The starting design is a nanobody modelled against a DUF2147 domain-containing protein from Bacteroidota, with its CDR2 and CDR3 resting on a surface made mostly of strands and loops. All structures and binding changes here are computed predictions, not laboratory measurements.

Target sequence: MYKVLFSFLLMLVSMAGFSQNTKDPIIGKWTDDAQDRTIEFVAQGDHFNAVILKAKDGSLVGKTQISGLQKNGSDAYKNGTIYVIKQGKTASCTAKINGNNQLVITGKMGFFSKSQTWTRTK

Starting nanobody: QVQLVESGGGLVQVGGSLRLSCVVSGSTFSSSNIGWYRQAPGKRREMVADILPDGDKFYAGSVKGRFTISRDNAKKTSYLQMNNVKPEDTGVYYCRLRSRRSYWGQGTQVTVSS

Folding the sequences together gives this model.
């Protein structure tokens, strides 16, 4: 017989044109083919951390590669820490996104500076 | 309120040892990174050591082999054991808790003298 279907509470709220709720460009997966390594950046409050998803040495998978990166403009990041896991050492780091798919991470240890280029994985 | 209180600083002779403590209150401790930083006069604050929630420990190259970081989650405390200290270890030592935000202590002075 006839029944009234009122049980569907479908709330589609779209805030087109005024929303600034976009995911930070650093969030996601990045690869460095020279190292055969993949890392994933995730947010932790106002910081970004990277966890190793793939590495030649499988014992590294699940460990933190980078922690504490903070936004420094629209596509730059500062005050990060790189963990040199096999040596038990740290270096400070910065990061910069060039274009949509290139992440340059620059580590500093004393007088020496080294950059590594990572490519976004979709 | 989150508070970090360092203690154990003071005067120590070259080649000697000193143990610093950092007590944390008002925050989750066991799931957070805790680290030690130092600042010498006229220099930028630099990382000395970091200990992750899983217990992995990392050091600046200048202190590796001489300093040991540890944590006691039950006491919400981190320790920095400083052995074989050198004049360049002189500075104010700060602990830093990284949870949802970064929190810093007020620092404790370490002075290495001959």
């Amino acid at each position: 017989m006839y029944k009234v279907l009122f049980s569907f509470l479908l709330m589609l709220v779209s805030m087109a044109g005024f929303s600034q709720n976009t995911k930070d460009p650093i969030i996601g997966k990045w690869t460095d083919d020279a190292q055969d390594r993949t890392i994933e950046f995730v947010a932790q409050g106002d910081h970004f951390n990277a966890v190793i998803l793939k590495a030649k040495d499988g014992s590294l998978v699940g460990k933190t590669q980078i922690s504490g990166l903070q936004k420094n403009g629209s596509d730059a990041y500062k005050n990060g820490t790189i963990y040199v896991i096999k040596q038990g050492k740290t270096a400070s780091c910065t990061a910069k996104i060039n274009g949509n798919n290139q992440l340059v991470i620059t580590g500093k240890m004393g007088f020496f500076s080294k950059s590594q280029t990572w490519t976004r994985t979709k | 309120q989150v508070q970090l209180v360092e203690s154990g600083g003071g005067l120590v002779q070259v080649g000697g040892s000193l143990r610093l403590s950092c007590v944390v209150s008002g925050s989750t401790f066991s799931s957070s990174n805790i680290g030690w930083y130092r600042q010498a006069p006229g220099k930028r604050r630099e990382m000395v050591a970091d200990i992750l929630p899983d217990g992995d420990k990392f050091y600046a190259g200048s202190v590796k082999g001489r300093f040991t970081i540890s944590r006691d989650n039950a006491k919400k405390t981190s320790y920095l054991q400083m052995n074989n200290v050198k004049p360049e270890d002189t500075g104010v030592y700060y602990c830093r808790l990284r949870s949802r935000r970064s929190y810093w202590g007020q620092g404790t002075q370490v002075t290495v003298s001959s």

Numbering is sequential along each chain, not by an antibody scheme. The nanobody's N33, D50, L52, F58 and R98 gather around target Y83. Its Y59 pairs backbone to backbone with target G88 and T90, and its D56 forms a salt bridge with target K63. From the framework, M47 rests on target T81 and T90, and K64 on target G88 and K89. CDR3 runs along target Q44 to H47. Every replacement below is in the nanobody.

Round 1 makes S99H in CDR3, where the serine has a backbone hydrogen bond to target Q44. Predicted binding is improved, and this becomes the current lead. The histidine only grazes target Q44 and H47, so the contacts do not explain the gain.

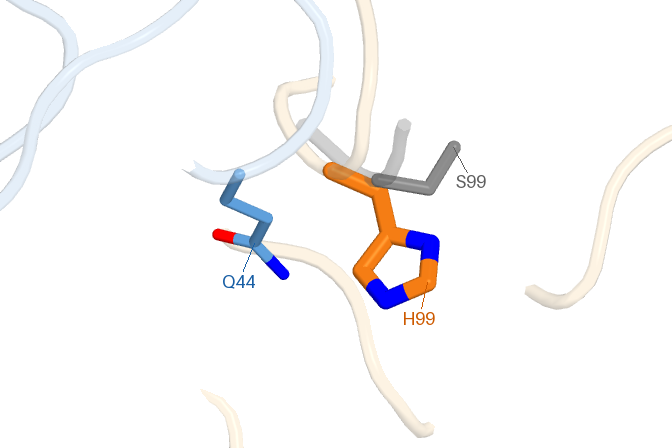
S99H beside target Q44, with the old side chain gray, the new one orange and the target blue. Here and below, any dashes link polar atoms that lie close in one sampled model; a bond that most other predictions lack is treated as absent in the text.

Round 2 tries R98W+H99S. R98 lies against target H47 and hydrogen bonds to target S67 and Y83, while H99 grazes target Q44 and H47. Predicted binding is sharply reduced, and the nanobody has no reliable placement. Since H99S only restores the starting serine, the likely cause is the tryptophan, whose rigid rings may not fit.

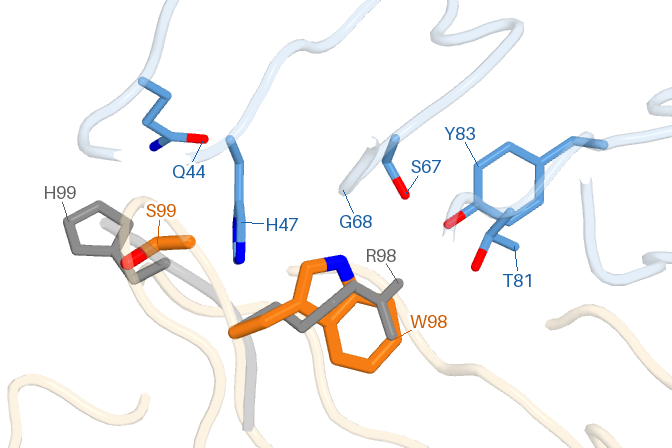
R98W+H99S laid over the earlier pose, with target Q44, H47, S67 and Y83.

Round 3 brings R96T, at a CDR3 arginine in light contact with target H47, G68, Q70 and N79. The result is greatly reduced predicted binding, with no dependable pose. Such faint contacts hardly account for the loss, though the arginine might support the loop's shape.

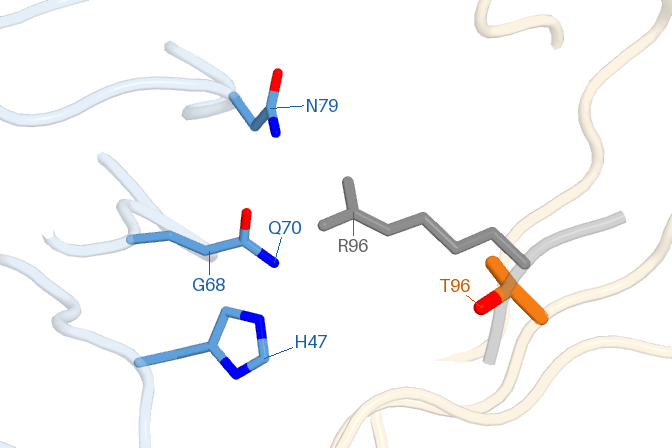
R96T with target H47, G68, Q70 and N79.

In round 4, R101S shortens a CDR3 side chain that brushes target D46 and H47. Predicted binding is essentially unchanged, and the current lead stays. Serine brushes the same residues, suggesting that the positive charge adds little despite the nearby aspartate.

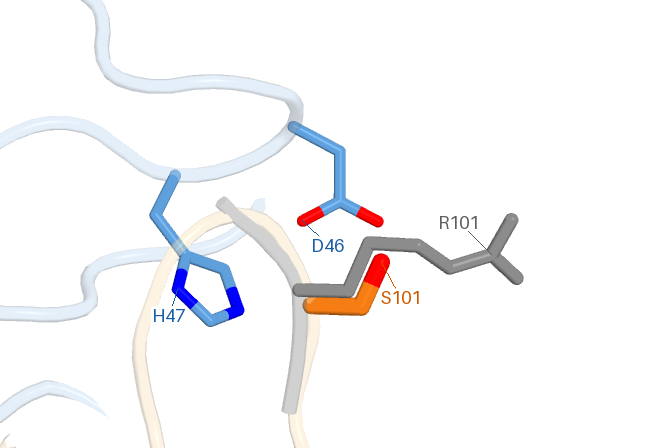
R101S beside target D46 and H47.

Round 5 takes the same arginine, beside target D46 and H47, and makes R101G. Predicted binding is strongly reduced, and the pose becomes uncertain. Because serine is tolerated, the trouble probably lies in glycine's backbone freedom, which could loosen CDR3.

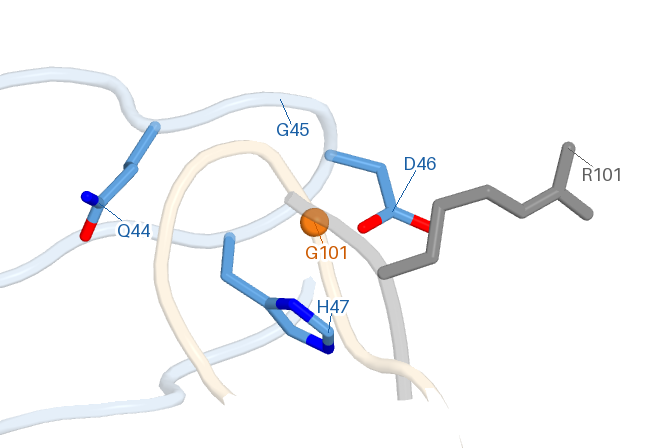
R101G along target Q44 to H47.

Round 6 moves to CDR2 with Y59S, where the tyrosine's backbone bonds to that of target G88 and T90. With predicted binding improved, the replacement joins S99H in the current lead. Serine keeps the pairing, as expected of bonds that use no side chain, and H99 gains a backbone hydrogen bond to target H47. That distant bond may help, but its link to the replacement is unclear.

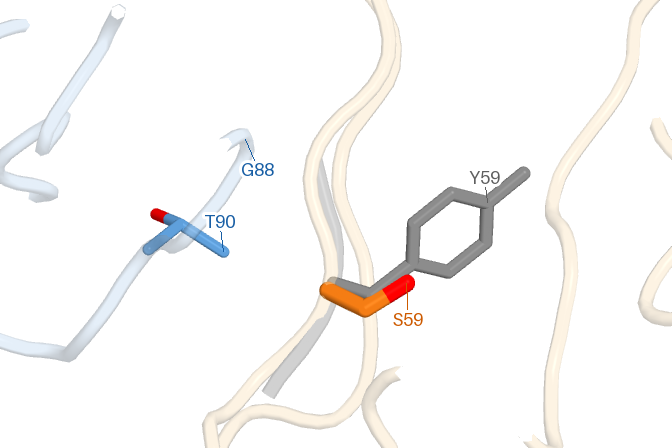
Y59S with target G88 and T90.

Round 7 combines F58D+H99Y. In CDR2, F58 lies across target Y83, I85, G88, K89 and T90, while H99 has its backbone bond to target H47. Predicted binding is heavily reduced, and no trustworthy pose emerges. A carboxylate would be a poor substitute for a ring covering nonpolar surface, although the tyrosine may share the blame.

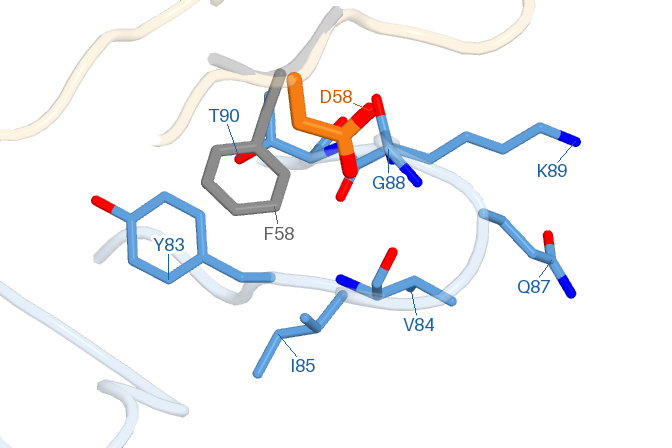
F58D laid over the earlier pose, with target Y83, I85, G88, K89 and T90.

Round 8 makes R98L+S102Q in CDR3. R98 still rests on target H47 and bonds to target S67 and Y83, and S102 by now hydrogen bonds to target H47. Predicted binding is improved, and both replacements are carried forward. L98 stays against target H47 without the arginine's hydrogen bonds, while Q102 just reaches target Q70. Leucine may supply the useful packing without the cost of burying a charge, but this round cannot separate the two changes.

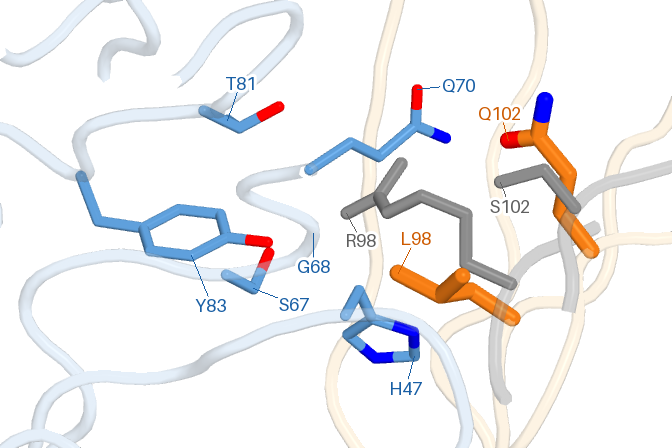
R98L+S102Q with target H47, S67, Q70 and Y83.

Round 9 pairs F58S+L98F, changing the ring that covers the patch around target Y83 and I85, and the leucine on target H47. Predicted binding is much reduced, leaving the placement in doubt. Serine could leave the patch uncovered, phenylalanine could crowd the leucine's site, or both.

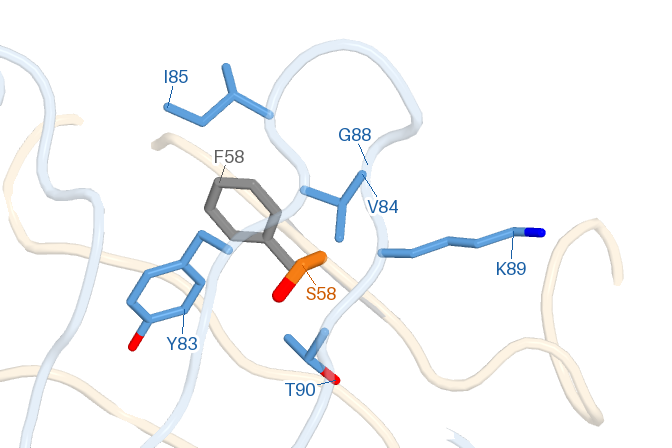
F58S laid over the earlier pose, with target Y83, I85, G88, K89 and T90.

Round 10 tests R100F. This CDR3 arginine leans on target G45 and pairs its backbone with that of target D46. Predicted binding is sharply reduced, with no pose firm enough to read contacts from. A flexible, positive side chain plausibly suits this acidic loop better than a rigid, nonpolar ring.

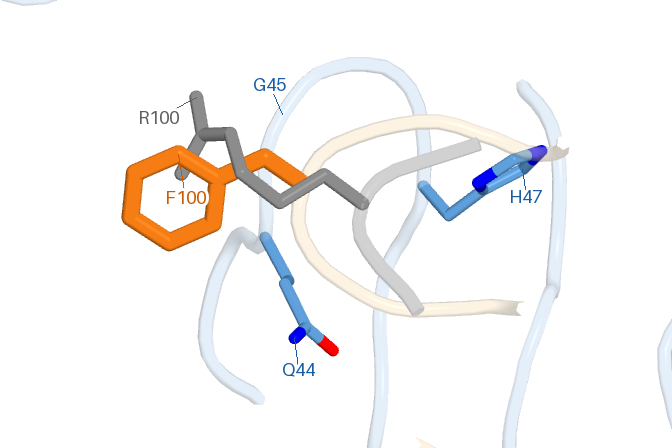
R100F near target Q44, G45 and H47.

In round 11, L98E replaces the leucine lying against target H47. Predicted binding is greatly reduced, and the complex cannot be modelled with confidence. Glutamate probably pays too much to shed water at a site that a nonpolar side chain fills comfortably.

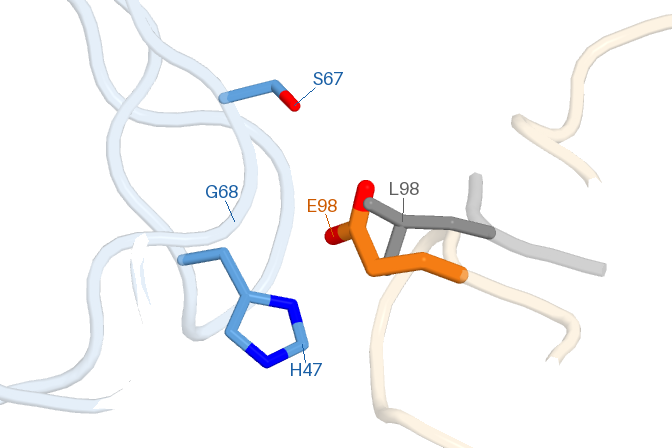
L98E with target H47, S67 and G68.

Round 12 makes I34V+S59Y+Q102S. I34, in CDR1, has no lasting contact with the target, S59 pairs with the backbone of target G88 and T90, and Q102 skims target Q70. Predicted binding is improved, and the current lead takes all three, returning positions 59 and 102 to their starting residues. Y59 keeps the backbone pairing, and neither V34 nor S102 touches the target consistently. The contacts leave the gain unexplained, and no single replacement can be credited.

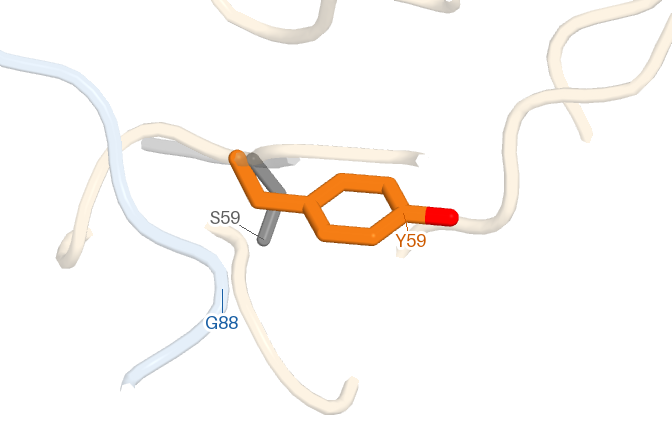
S59Y beside target G88.

Round 13 applies L98R, putting the starting arginine where leucine meets target H47. Predicted binding is strongly reduced. Arginine keeps that contact and regains its hydrogen bonds to target S67 and Y83, but the current lead's bonds from N33 to target S67 and from H99 to target H47 disappear. It may compete with N33 and shift CDR3. This single replacement shows that leucine is favored here, even though arginine itself makes more contacts.

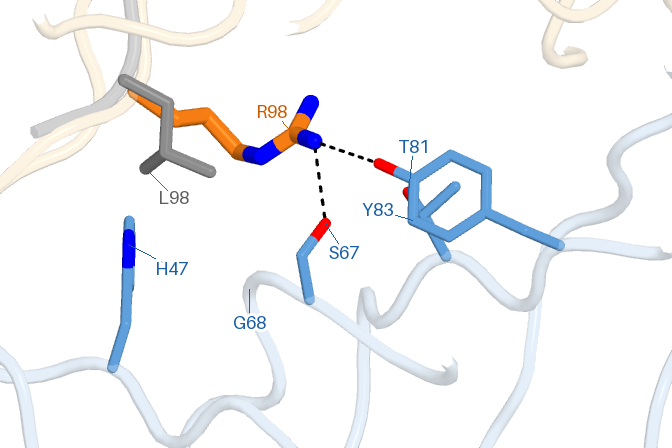
L98R with target H47, S67, G68, T81 and Y83.

Round 14 tries N33L+L98Y+R101H. N33, in CDR1, hydrogen bonds to target S67 and Y83, L98 rests on target H47, and R101 brushes target D46 and H47. The outcome is heavily reduced predicted binding and an unreliable pose. A leucine side chain cannot make the asparagine's bonds, and tyrosine may be too bulky at 98, but the effects are entangled.

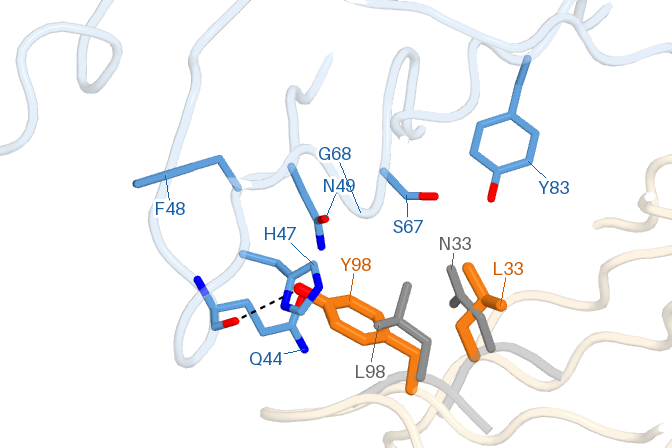
N33L+L98Y with target residues including H47, S67 and Y83.

Round 15 brings N33I+K57P+H99T. N33 bonds to target S67 and Y83, K57 in CDR2 grazes target G88, and H99 has backbone bonds to target Q44 and H47. Predicted binding is reduced. I33 only skims the asparagine's partners, P57 still grazes target G88, and T99 keeps just the bond to target Q44. The nanobody's M47 also loses its packing against target T81. The missing hydrogen bonds are a plausible cause, though proline could also strain CDR2.

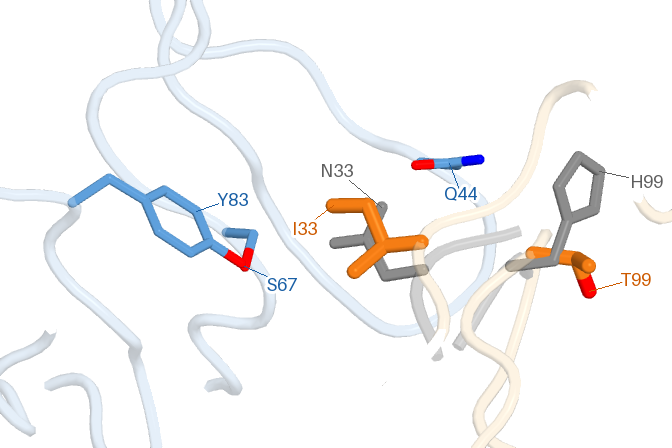
N33I+H99T with target Q44, S67 and Y83.

Round 16 makes R101F, at the arginine lightly touching target D46 and H47. Predicted binding is about unchanged, so the replacement is not kept. The ring settles against target D46, while H99 gains a hydrogen bond to target Q44 and loses its backbone bond to target H47. These shifts may roughly cancel.

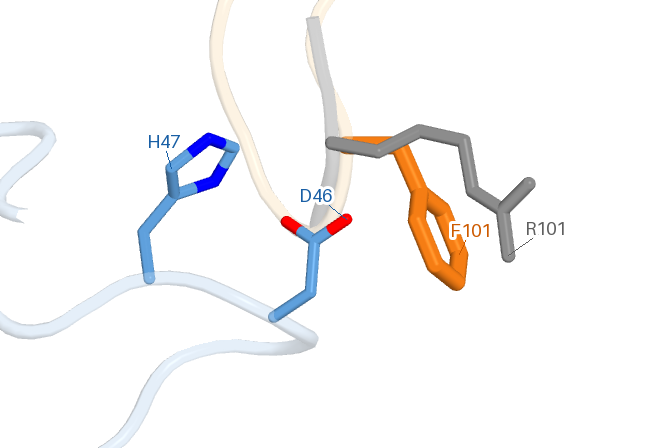
R101F beside target D46 and H47.

Round 17 combines K57I+L98W+H99T. K57 grazes target G88, L98 lies on target H47, and H99 makes backbone bonds to target Q44 and H47. Predicted binding is much reduced, with no convincing placement. Bulk at 98 is again the suspect, since every variant with an aromatic residue there fares this way, although each also carries other replacements.

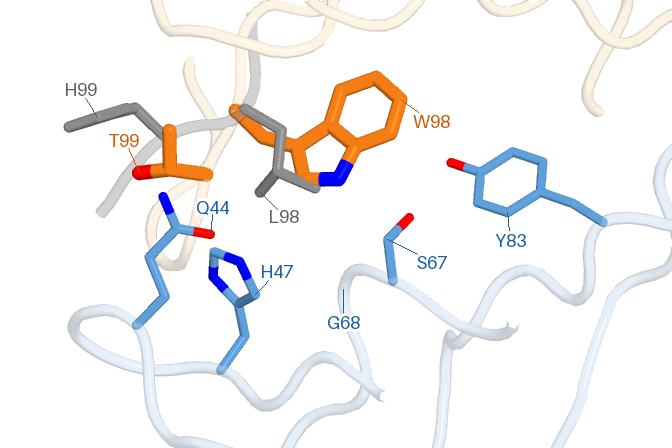
L98W+H99T laid over the earlier pose, with target Q44, H47, S67 and Y83.

Round 18 makes H99N+R100Y+R101N. H99 bonds to target Q44 and H47, R100 leans on target G45 and pairs with the backbone of target D46, and R101 brushes target D46 and H47. Predicted binding is sharply reduced. N99 keeps only the backbone bond to target Q44, Y100 stays on target G45 but loses the pairing, and N101 skims target G45 to H47. The nanobody's M47 gains contact with target A91 and S92, suggesting a shifted pose. Weaker backbone pairing along CDR3 is a likely cause, and a poor fit for tyrosine at 100 would agree with round 10.

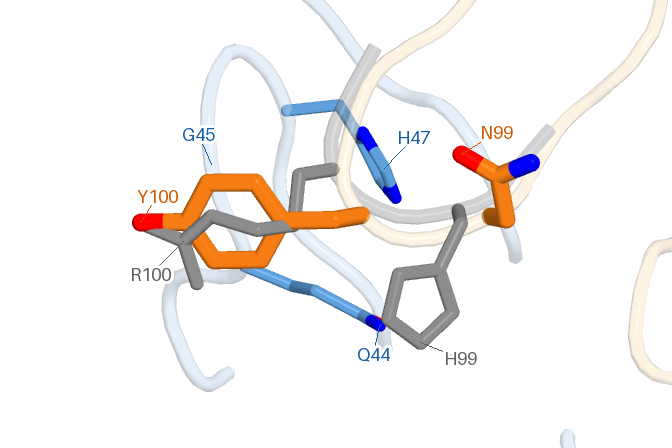
H99N+R100Y with target Q44, G45 and H47.

The best design is the one from round 12, which differs from the start by I34V+R98L+S99H. Its predicted binding is greatly improved over the starting design, and its interface is modelled with confidence.

Final nanobody: QVQLVESGGGLVQVGGSLRLSCVVSGSTFSSSNVGWYRQAPGKRREMVADILPDGDKFYAGSVKGRFTISRDNAKKTSYLQMNNVKPEDTGVYYCRLLHRRSYWGQGTQVTVSS

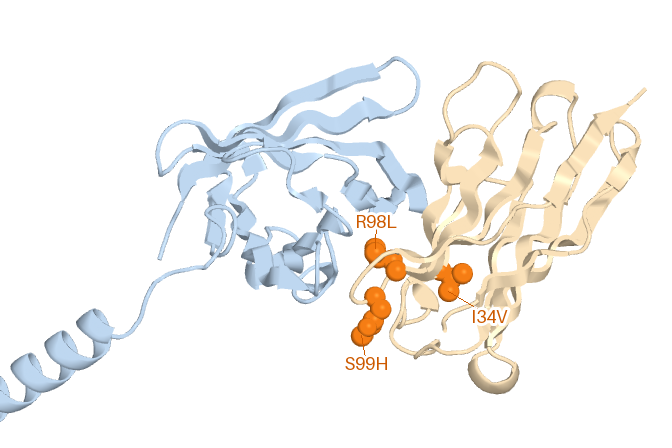
The whole final complex, with the target pale blue, the nanobody pale orange and the side chains that differ from the start as orange spheres.

The predictions favor a binder that surrounds target Y83 and makes backbone hydrogen bonds at target G88 and T90 and along target Q44 to H47. Around target Y83, that means an aromatic F58, a nonpolar L52 and hydrogen bonding side chains at N33 and D50. Variants that replace F58 or N33 all lose ground, though always alongside other changes. The nanobody's M47, D50, L52, D56 and K64 make contacts in both the starting and final models, but alternatives are untested. Position 59 pairs through its backbone as either tyrosine or serine, and the contribution of V34 is unresolved.

In CDR3, the predictions favor a medium-sized aliphatic leucine at 98 against target H47, histidine over serine at 99, and arginine at 96 and 100. Position 101 is more permissive, accepting arginine, serine or phenylalanine. They disfavor a charge of either sign at 98, threonine at 96, an aromatic ring at 100 and glycine at 101. On less direct evidence, aromatic residues at 98 are also best avoided.